An antibody Fv against a HIT domain-containing protein: reading the interface one substitution at a time

Let's begin with a tyrosine. It stands in a loop of the target, followed directly by a proline, two alanines and another proline, and it offers a binder a broad aromatic face with a polar tip. Around it lie a short helix carrying isoleucine and lysine, and a second loop where a glutamate, an isoleucine and a lysine sit side by side. The target is a HIT domain-containing protein, from a family named for its histidine triad motif. The binder is an antibody Fv, a VH paired with a VL. Everything I describe, structures and outcomes alike, is a computer model's judgement of the interface, and nothing here has been measured at the bench.

The target sequence: MKTIFSKIINKEIKADIVYEDDDIIAFKDIYPAAPIHILFVPKKEIQNLAYATEDDLILLGKIQLAIAKVARDLGIDKEGYRVVSNIGDFGGQTVQQMHYHLLGGKKLGTKMD

The starting Fv: VH: EVQLVESGGGLVQPGGSLRLSCAASEFDIEEYNMSWVRQAPGKGLEWVSVIARGGTTKYADSVKGRFTISRDSSKNTLYLQMNSLRAEDTAVYYCARLNKDGGLEYWGQGTLVTVSS VL: DIQMTQPPSPLFASVGDRVTITCRASQSIFDFLAWYQQKPGKAPKLLIYKASTLQSGVPSRFSGSGSETEFTLTISSLQPDDFATYYCQQNLQLPTTFGQGTKVEIK

Predicted complex (target, then binder):
Amino acid sequence: MKTIFSKIINKEIKADIVYEDDDIIAFKDIYPAAPIHILFVPKKEIQNLAYATEDDLILLGKIQLAIAKVARDLGIDKEGYRVVSNIGDFGGQTVQQMHYHLLGGKKLGTKMD
Amino acid sequence: EVQLVESGGGLVQPGGSLRLSCAASEFDIEEYNMSWVRQAPGKGLEWVSVIARGGTTKYADSVKGRFTISRDSSKNTLYLQMNSLRAEDTAVYYCARLNKDGGLEYWGQGTLVTVSS
Amino acid sequence: DIQMTQPPSPLFASVGDRVTITCRASQSIFDFLAWYQQKPGKAPKLLIYKASTLQSGVPSRFSGSGSETEFTLTISSLQPDDFATYYCQQNLQLPTTFGQGTKVEIK
């Protein structure tokens, strides 16, 4: 099913792109929850982590490494950051396409709910 | 009960400045995206500015460079600093809290800003 | 920018009528659509968000439908309290934009 992320991948909707390669696109959230809030989206259409298979092993690794690279480029790697993926309604997923949140640029709270 | 109360509106000459305040109660203003929306007399609604939960600010093109949105968590108050005011800025200014889906779920009563010679 | 168009106002109706208000987006906004009610001298009030989700405390006679570019607010049986101006708003992207409003007036 097509989402706003599908349109951003296809350049049909403008986004503030921070990183892009053949497999992954990353862009700023329009309502960031922290000074740095970037969404990492695989170009392969996967609904969320629950739908990933063994065929996605390399892609999942590439997403994590892309996150780490962007965090270094933004200078938040030493102070630290948080990586979150929300799965399903109870997990707080509002766009039904796999994405990872990179949050940083301030001391984050420890509350997990 | 969630409440938003705007203040600081009034009559000002073109080129002048005003600061609007929006006092919030029953929630922490830093935990939500907050917006200013205005309505010129007899006209529709126009978005002015937003401050995201993470601190990022955005502005309508018509006010960019002249208006500044900010907040003070110790006073639980949202602000709109308006500089270089023009006649077309005349409106009732509302502050509003966004829900997670971008709906403006709580609104203040509004404060009137009149820019006139 | 995304333009939101509401057909000509006012819309005349009687108490008890089924009232339908439409809203069209200049490009697909998926379901990133909200509806507001505003009475003279008052702030707008959120009725519907995410195209079809009823805000807490809003009477069930209000409903929203549609997706992509065409959206509808329906009042199943108009009450005296429902004579007001109704605005749609897209919140897919900034600047978030509103329709011009549709005033529902007594016939």
């Amino acid at each position: 099913m097509k989402t706003i992320f599908s349109k951003i991948i296809n350049k049909e909707i403008k986004a503030d792109i921070v990183y892009e390669d053949d497999d992954i696109i990353a862009f700023k959230d329009i309502y960031p929850a922290a000074p740095i809030h970037i969404l990492f989206v695989p170009k392969k259409e996967i609904q969320n982590l629950a739908y990933a298979t063994e065929d996605d092993l390399i892609l999942l690794g590439k997403i994590q490494l892309a996150i780490a690279k962007v965090a270094r480029d933004l200078g938040i790697d030493k102070e630290g950051y948080r990586v979150v993926s929300n799965i399903g309604d109870f997990g707080g997923q509002t766009v039904q396409q796999m994405h990872y949140h990179l949050l940083g640029g301030k001391k984050l709270g420890t509350k997990m709910d | 009960e969630v409440q938003l109360v705007e203040s600081g509106g009034g009559l000002v000459q073109p080129g002048g400045s005003l600061r609007l305040s929006c006092a919030a109660s029953e929630f922490d203003i830093e935990e939500y995206n907050m917006s200013w929306v205005r309505q010129a007399p007899g006209k529709g609604l126009e978005w002015v500015s937003v401050i995201a939960r993470g601190g990022t600010t955005k502005y309508a093109d018509s006010v960019k460079g002249r208006f500044t949105i900010s907040r003070d968590s110790s006073k639980n108050t949202l602000y709109l600093q308006m500089n270089s005011l023009r006649a077309e800025d005349t409106a009732v200014y509302y502050c509003a809290r966004l829900n997670k889906d971008g709906g403006l779920e709580y609104w203040g009563q509004g404060t009137l800003v009149t820019v006139s010679s | 920018d995304i333009q939101m168009t509401q057909p000509p106002s006012p819309l005349f109706a009687s108490v008890g009528d089924r009232v339908t208000i439409t809203c069209r987006a200049s490009q697909s906004i998926f379901d990133f659509l909200a509806w507001y009610q505003q009475k003279p001298g008052k702030a707008p009030k959120l009725l519907i968000y995410k195209a079809s989700t009823l805000q807490s405390g809003v009477p069930s006679r209000f409903s929203g439908s549609g997706s992509e570019t065409e959206f509808t607010l329906t009042i199943s049986s108009l009450q005296p309290d429902d004579f007001a101006t109704y605005y749609c708003q897209q919140n897919l992207q900034l600047p978030t934009t509103f329709g011009q409003g549709t005033k529902v007036e007594i016939k």

Residue numbers simply count along each chain, so they are not Kabat numbers. The tyrosine is target Tyr31. In the starting model, VH holds it with Asn33, Val50, Ala52 and Leu98, and VL adds Leu94. VH Arg53 lies against target Ala33, VH Thr56 rests on target Pro32, and VH Gly54 makes a backbone-to-backbone hydrogen bond with Pro32. On the VL side, Phe30 covers target Thr3, Ile4 and Lys7, while Leu92 meets Ile4. Each variant is built on the working design, meaning the best one so far, and is compared with it.

The first variant pairs VH Gly102Arg, in CDR-H3, with VL Thr96Pro, in CDR-L3. Neither old residue has a steady contact with the target. The variant ranks higher, and both substitutions join the working design. VL Pro96 now lightly meets target Tyr31, Arg102 still has no steady contact, and nearby VH Lys100 comes to rest on Tyr31. A plausible reading is that extra contact with the tyrosine helps, but the two changes came together and can't be credited separately.

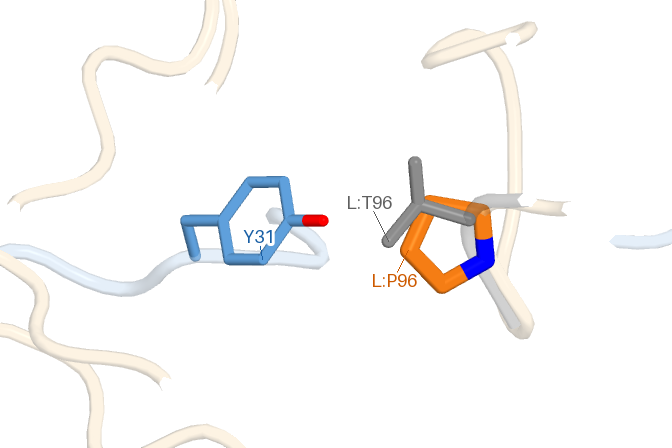
VL Thr96Pro beside target Tyr31, with the old side chain in gray, the new one in orange and the target residue in blue. Here and below, any dashes link polar atoms that lie close in one sampled model; the text counts only contacts that most of the models share.

Next comes VH Arg53Ile, in CDR-H2. The arginine lies against target Ala33, next to the proline-rich stretch. What should a greasy, branched side chain do there? The modelled interface deteriorates, so Arg53 stays. Ile53 actually touches both Ala33 and Ala34, so lost contact is not the explanation. Perhaps giving up the positive charge and polarity is what costs, though the contacts don't show it.

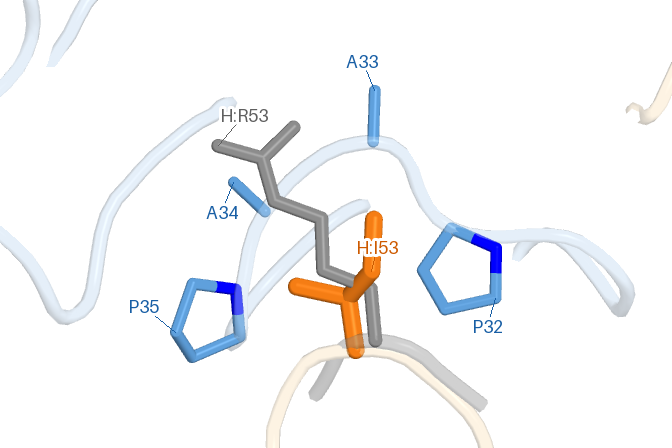
VH Arg53Ile near target Pro32, Ala33, Ala34 and Pro35, with the old binder laid onto the new pose.

The following variant joins VH Arg53Leu with VL Gln93Tyr. Arg53 is on target Ala33 as before, and Gln93, in CDR-L3, makes only slight contact with target Ile13 and Ile30. The predicted effect is strongly negative, and neither substitution is kept. Leu53 still rests on Ala33, and Tyr93 even gains contact with target Ile4 and Ile13. More contact, then, and a much lower rank: the listed contacts don't explain it, and we can't say which change does the harm.

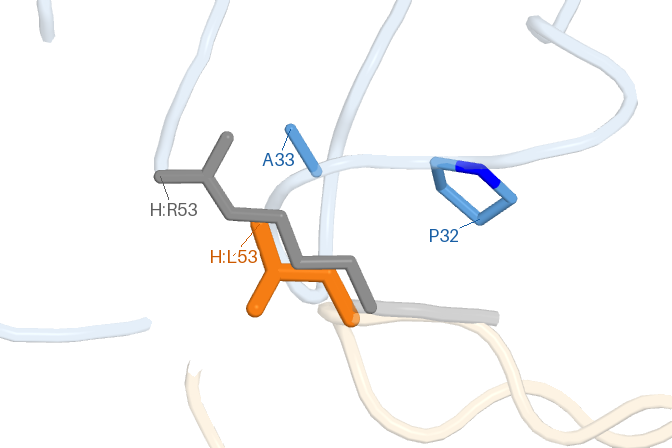
VH Arg53Leu near target Pro32 and Ala33.

Now two residues that both hold the tyrosine: VH Val50Ala/VL Leu94Met. Val50 in CDR-H2 and Leu94 in CDR-L3 each lie against target Tyr31. This variant ranks lower, and the working design is unchanged. Met94 keeps its place on the tyrosine, while Ala50 only grazes it. The smaller alanine probably leaves the ring less well covered, although the methionine may contribute too.

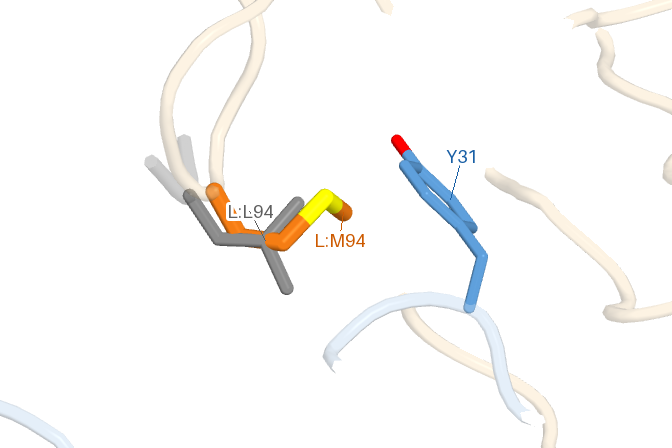
VL Leu94Met beside target Tyr31.

On the VL side, consider Phe30Tyr/Leu92Asn. Phe30, in CDR-L1, covers target Lys2, Thr3, Ile4 and Lys7 in the working design, and Leu92, in CDR-L3, rests on Ile4. One substitution adds a hydroxyl to an aromatic ring; the other swaps a greasy side chain for a polar one. The modelled interface deteriorates badly, and both are dropped. The model no longer settles on a reliable placement, so there are no new contacts to interpret. Polar asparagine is a poor match for an isoleucine, which may be part of the story, but the pair isn't separated.

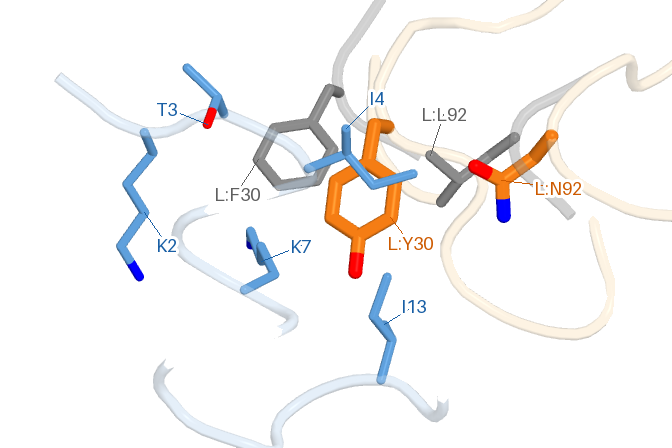
VL Phe30Tyr and Leu92Asn near target Lys2, Thr3, Ile4, Lys7 and Ile13.

Back at the tyrosine, the next variant is VH Ala52Gln/VL Leu94Trp. Ala52, in CDR-H2, sits against target Tyr31 and Pro32; Leu94 sits against Tyr31 from the other chain. Both replacements are much larger. The variant ranks far lower, and Ala52 and Leu94 remain. Again the predicted arrangement can't be trusted in detail. Crowding around the tyrosine is a reasonable suspicion, with no way to tell which bulky residue matters more.

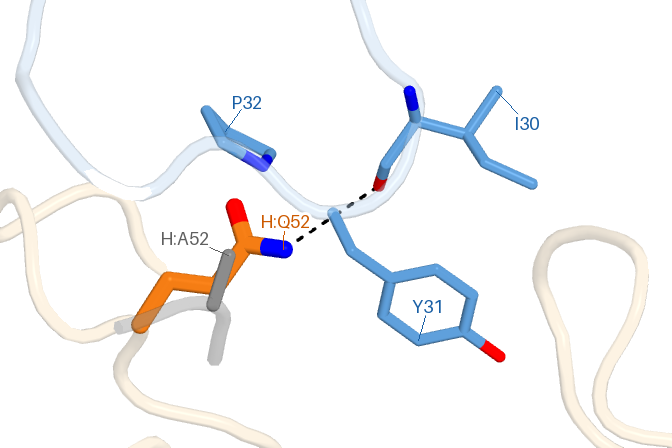
VH Ala52Gln near target Ile30, Tyr31 and Pro32.

Charge comes up next, with VH Asp101Tyr/VL Phe30Arg. In the working design, Asp101 in CDR-H3 contacts target Thr94 and hydrogen-bonds to it. Phe30 still covers Lys2, Thr3, Ile4 and Lys7. The predicted effect is strongly negative, so neither change is carried forward. The model offers no dependable placement of the new residues. An arginine brought towards two target lysines invites repulsion, and the aspartate's hydrogen bond is at risk as well; either could contribute.

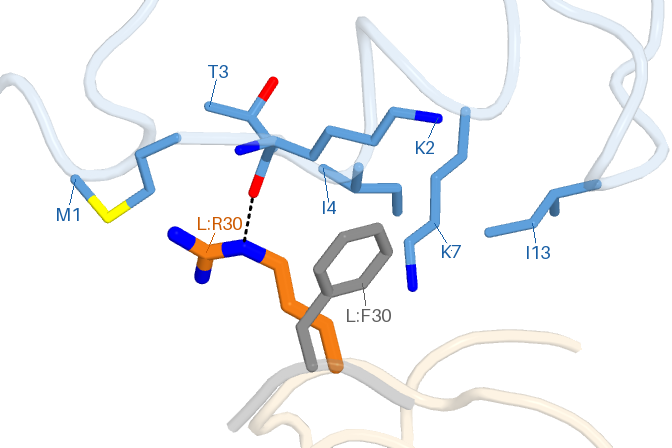
VL Phe30Arg near target Met1, Lys2, Thr3, Ile4, Lys7 and Ile13.

Then there is a glycine to test: VH Gly54Lys, together with VL Gln93Ser. Gly54, in CDR-H2, makes the backbone-to-backbone hydrogen bond with target Pro32, and Gln93 has its slight contact with Ile13 and Ile30. The modelled interface deteriorates sharply, and the glycine and glutamine stay. No confident new contacts can be read. Glycine has no side chain, so a long lysine at a spot this close to the target may simply lack room, but the serine was changed at the same time.

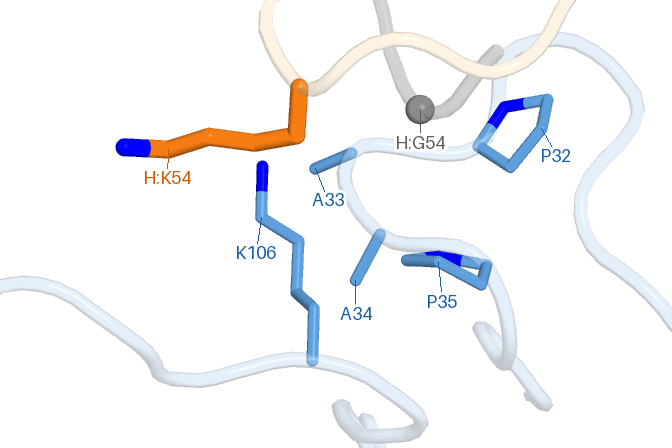
VH Gly54Lys near target Pro32, Ala33, Ala34, Pro35 and Lys106.

VH Arg53 returns, this time as Arg53Phe and on its own. The arginine's contact is still target Ala33. This variant ranks far lower, and the arginine is retained. The model can't place the phenylalanine's surroundings with confidence. Isoleucine, leucine and phenylalanine have now all been tried here, and every variant carrying one falls behind. All three lack arginine's charge, which fits the idea that this position prefers a charged side chain to a greasy one.

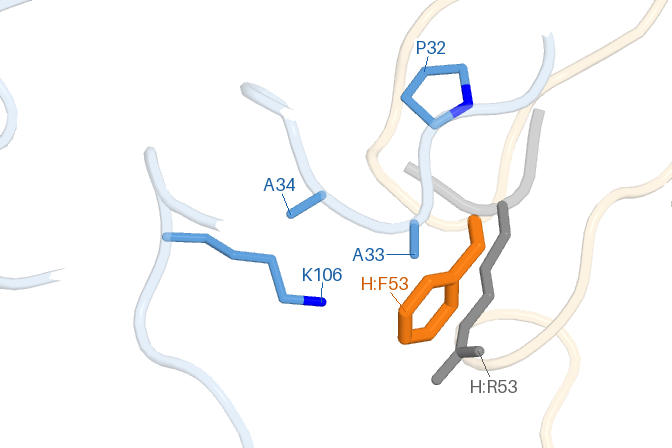
VH Arg53Phe near target Pro32, Ala33, Ala34 and Lys106.

The next pair is VH Asn33Leu/VL Phe32His. Asn33, in CDR-H1, lightly meets target Tyr31, and Phe32, in CDR-L1, has no steady contact at this stage. The predicted effect is strongly negative; both original residues stay. With no reliable pose, the cause stays open. Losing a polar residue beside the tyrosine and losing a greasy one in CDR-L1 are both candidates.

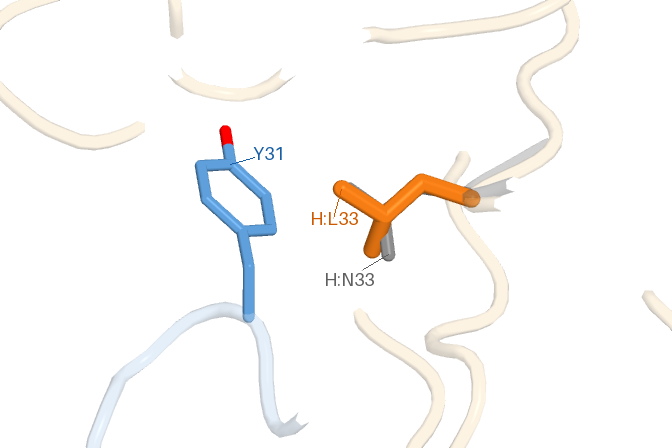
VH Asn33Leu beside target Tyr31.

Two small changes in VH follow: Ala52Ser/Gly103Ala. Ala52 rests on target Tyr31 and Pro32, while Gly103, in CDR-H3, has no steady contact. The variant ranks higher, and both substitutions enter the working design. Ser52 keeps the old contacts and its side chain adds a hydrogen bond to the backbone of Pro32. Elsewhere, VH Arg102 now reaches target Ile30 and Tyr31, VH Lys100 leaves the tyrosine, and VL Glu68, a framework residue, forms a salt bridge with target Lys7. Serine's small polar group likely helps, though Gly103Ala shares any credit.

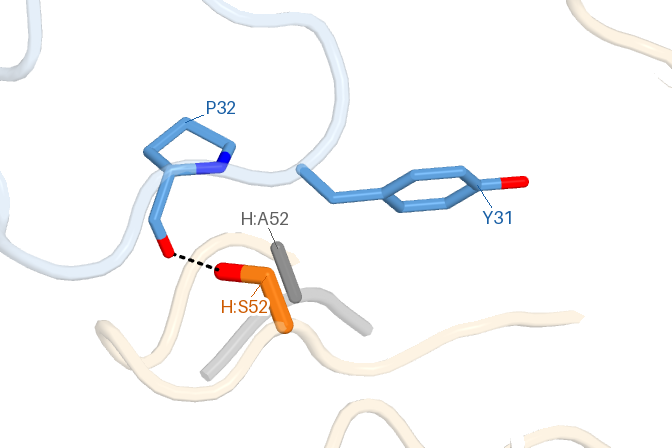
VH Ala52Ser near target Tyr31 and Pro32.

In CDR-L3, VL Leu92Val is tried alone. Leu92 now lies against target Ile4 and Ile13, and valine is slightly shorter but just as greasy. The modelled interface improves, and Val92 is carried forward. It keeps Ile13 but gives up Ile4, and VL Glu68 ends up near target Glu12, a like charge. Neither shift accounts for the gain, so the contacts leave it unexplained; what we can say is that a smaller hydrophobic residue is tolerated here, and even favored.

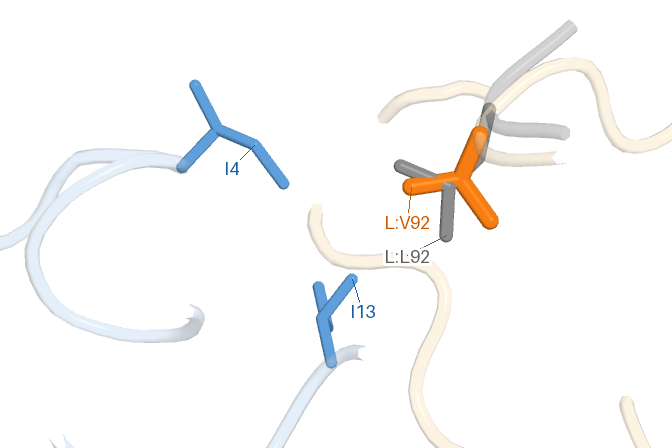
VL Leu92Val near target Ile4 and Ile13.

Next is VL Ser28Arg/Leu94Met. Ser28, in CDR-L1, just brushes target Glu12 and Ile13, and Leu94 is on Tyr31. The variant ranks far lower, and neither change is kept. Met94 holds the tyrosine, but Arg28 lies near target Lys2 and Lys7, and the Glu68 salt bridge with Lys7 is gone. Val92 moves from Ile13 to Ile4, and VH Lys58 gains a hydrogen bond to the backbone of Ile30. Positive charge beside two lysines is the likeliest problem, with the methionine's share unknown.

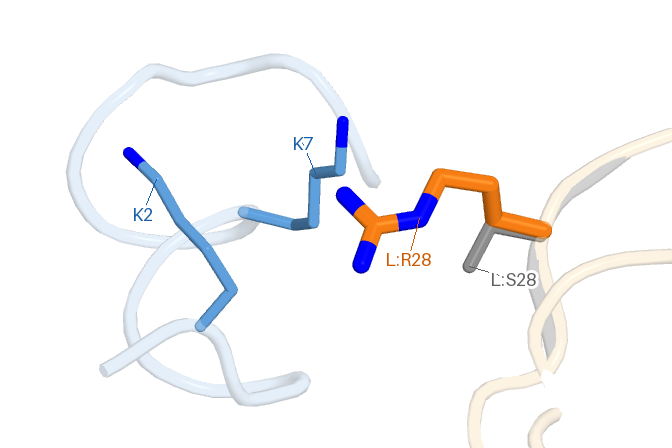
VL Ser28Arg near target Lys2 and Lys7, with the old binder laid onto the new pose.

VH Lys100Glu reverses a charge in CDR-H3. By now Lys100 has no steady contact with the target. The predicted effect is neutral, and the lysine stays. Glu100 makes no steady contact either, which fits a position where the side chain has little to act on.

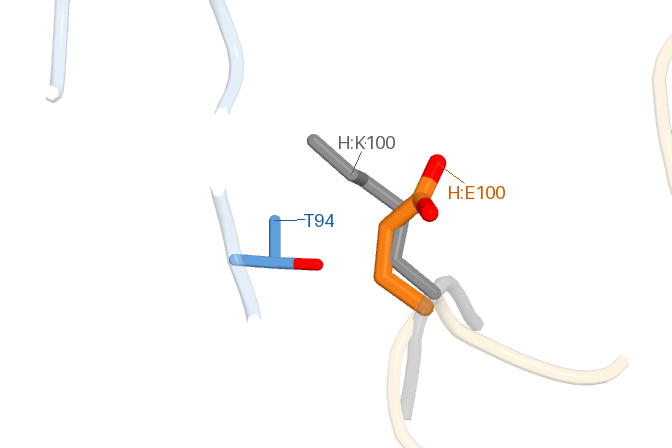
VH Lys100Glu near target Thr94.

And VL Phe32Tyr adds a hydroxyl in CDR-L1, where Phe32 now rests on target Ile4. The variant ranks about level with the working design, so Phe32 stays. Tyr32 makes the same contact, and the ring both residues share probably does the work.

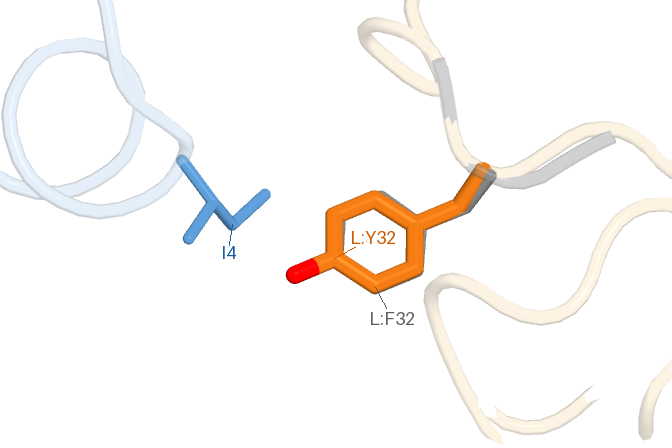
VL Phe32Tyr beside target Ile4.

That closes the series. The best design carries VH Ala52Ser, Gly102Arg and Gly103Ala with VL Leu92Val and Thr96Pro, and it ranks far higher than the starting Fv, with a confidently predicted interface.

The resulting Fv: VH: EVQLVESGGGLVQPGGSLRLSCAASEFDIEEYNMSWVRQAPGKGLEWVSVISRGGTTKYADSVKGRFTISRDSSKNTLYLQMNSLRAEDTAVYYCARLNKDRALEYWGQGTLVTVSS VL: DIQMTQPPSPLFASVGDRVTITCRASQSIFDFLAWYQQKPGKAPKLLIYKASTLQSGVPSRFSGSGSETEFTLTISSLQPDDFATYYCQQNVQLPPTFGQGTKVEIK

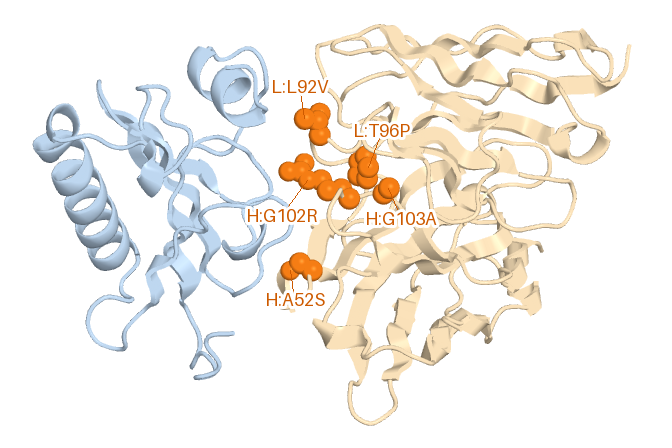
The whole final complex, with the target in pale blue, the binder in pale orange and the side chains that differ from the start as orange spheres.

So what does this target want from a binder? The predictions favor a close-fitting pocket around target Tyr31: VH Asn33, Val50 and Leu98 with VL Leu94, and VH Arg102 reaching in. Trimming Val50 or enlarging Leu94 appears only in losing pairs, so keep both, with some doubt about each one's share. At VH 52, favor something small and polar, such as serine; glutamine fares badly, though alongside a tryptophan. Keep VH Gly54 for its backbone bond to Pro32, and keep VH Arg53, since three greasy replacements all lose, two of them on their own. Against Ile4 and Ile13, favor an aromatic residue at VL 32 and a modest hydrophobic one at VL 92. Keep VL Phe30 over Lys2, Thr3, Ile4 and Lys7. Finally, be wary of adding positive charge near Lys2 and Lys7: both variants that do so fall far behind, each with a second change, whereas the negative VL Glu68 pairs with Lys7 in the best design.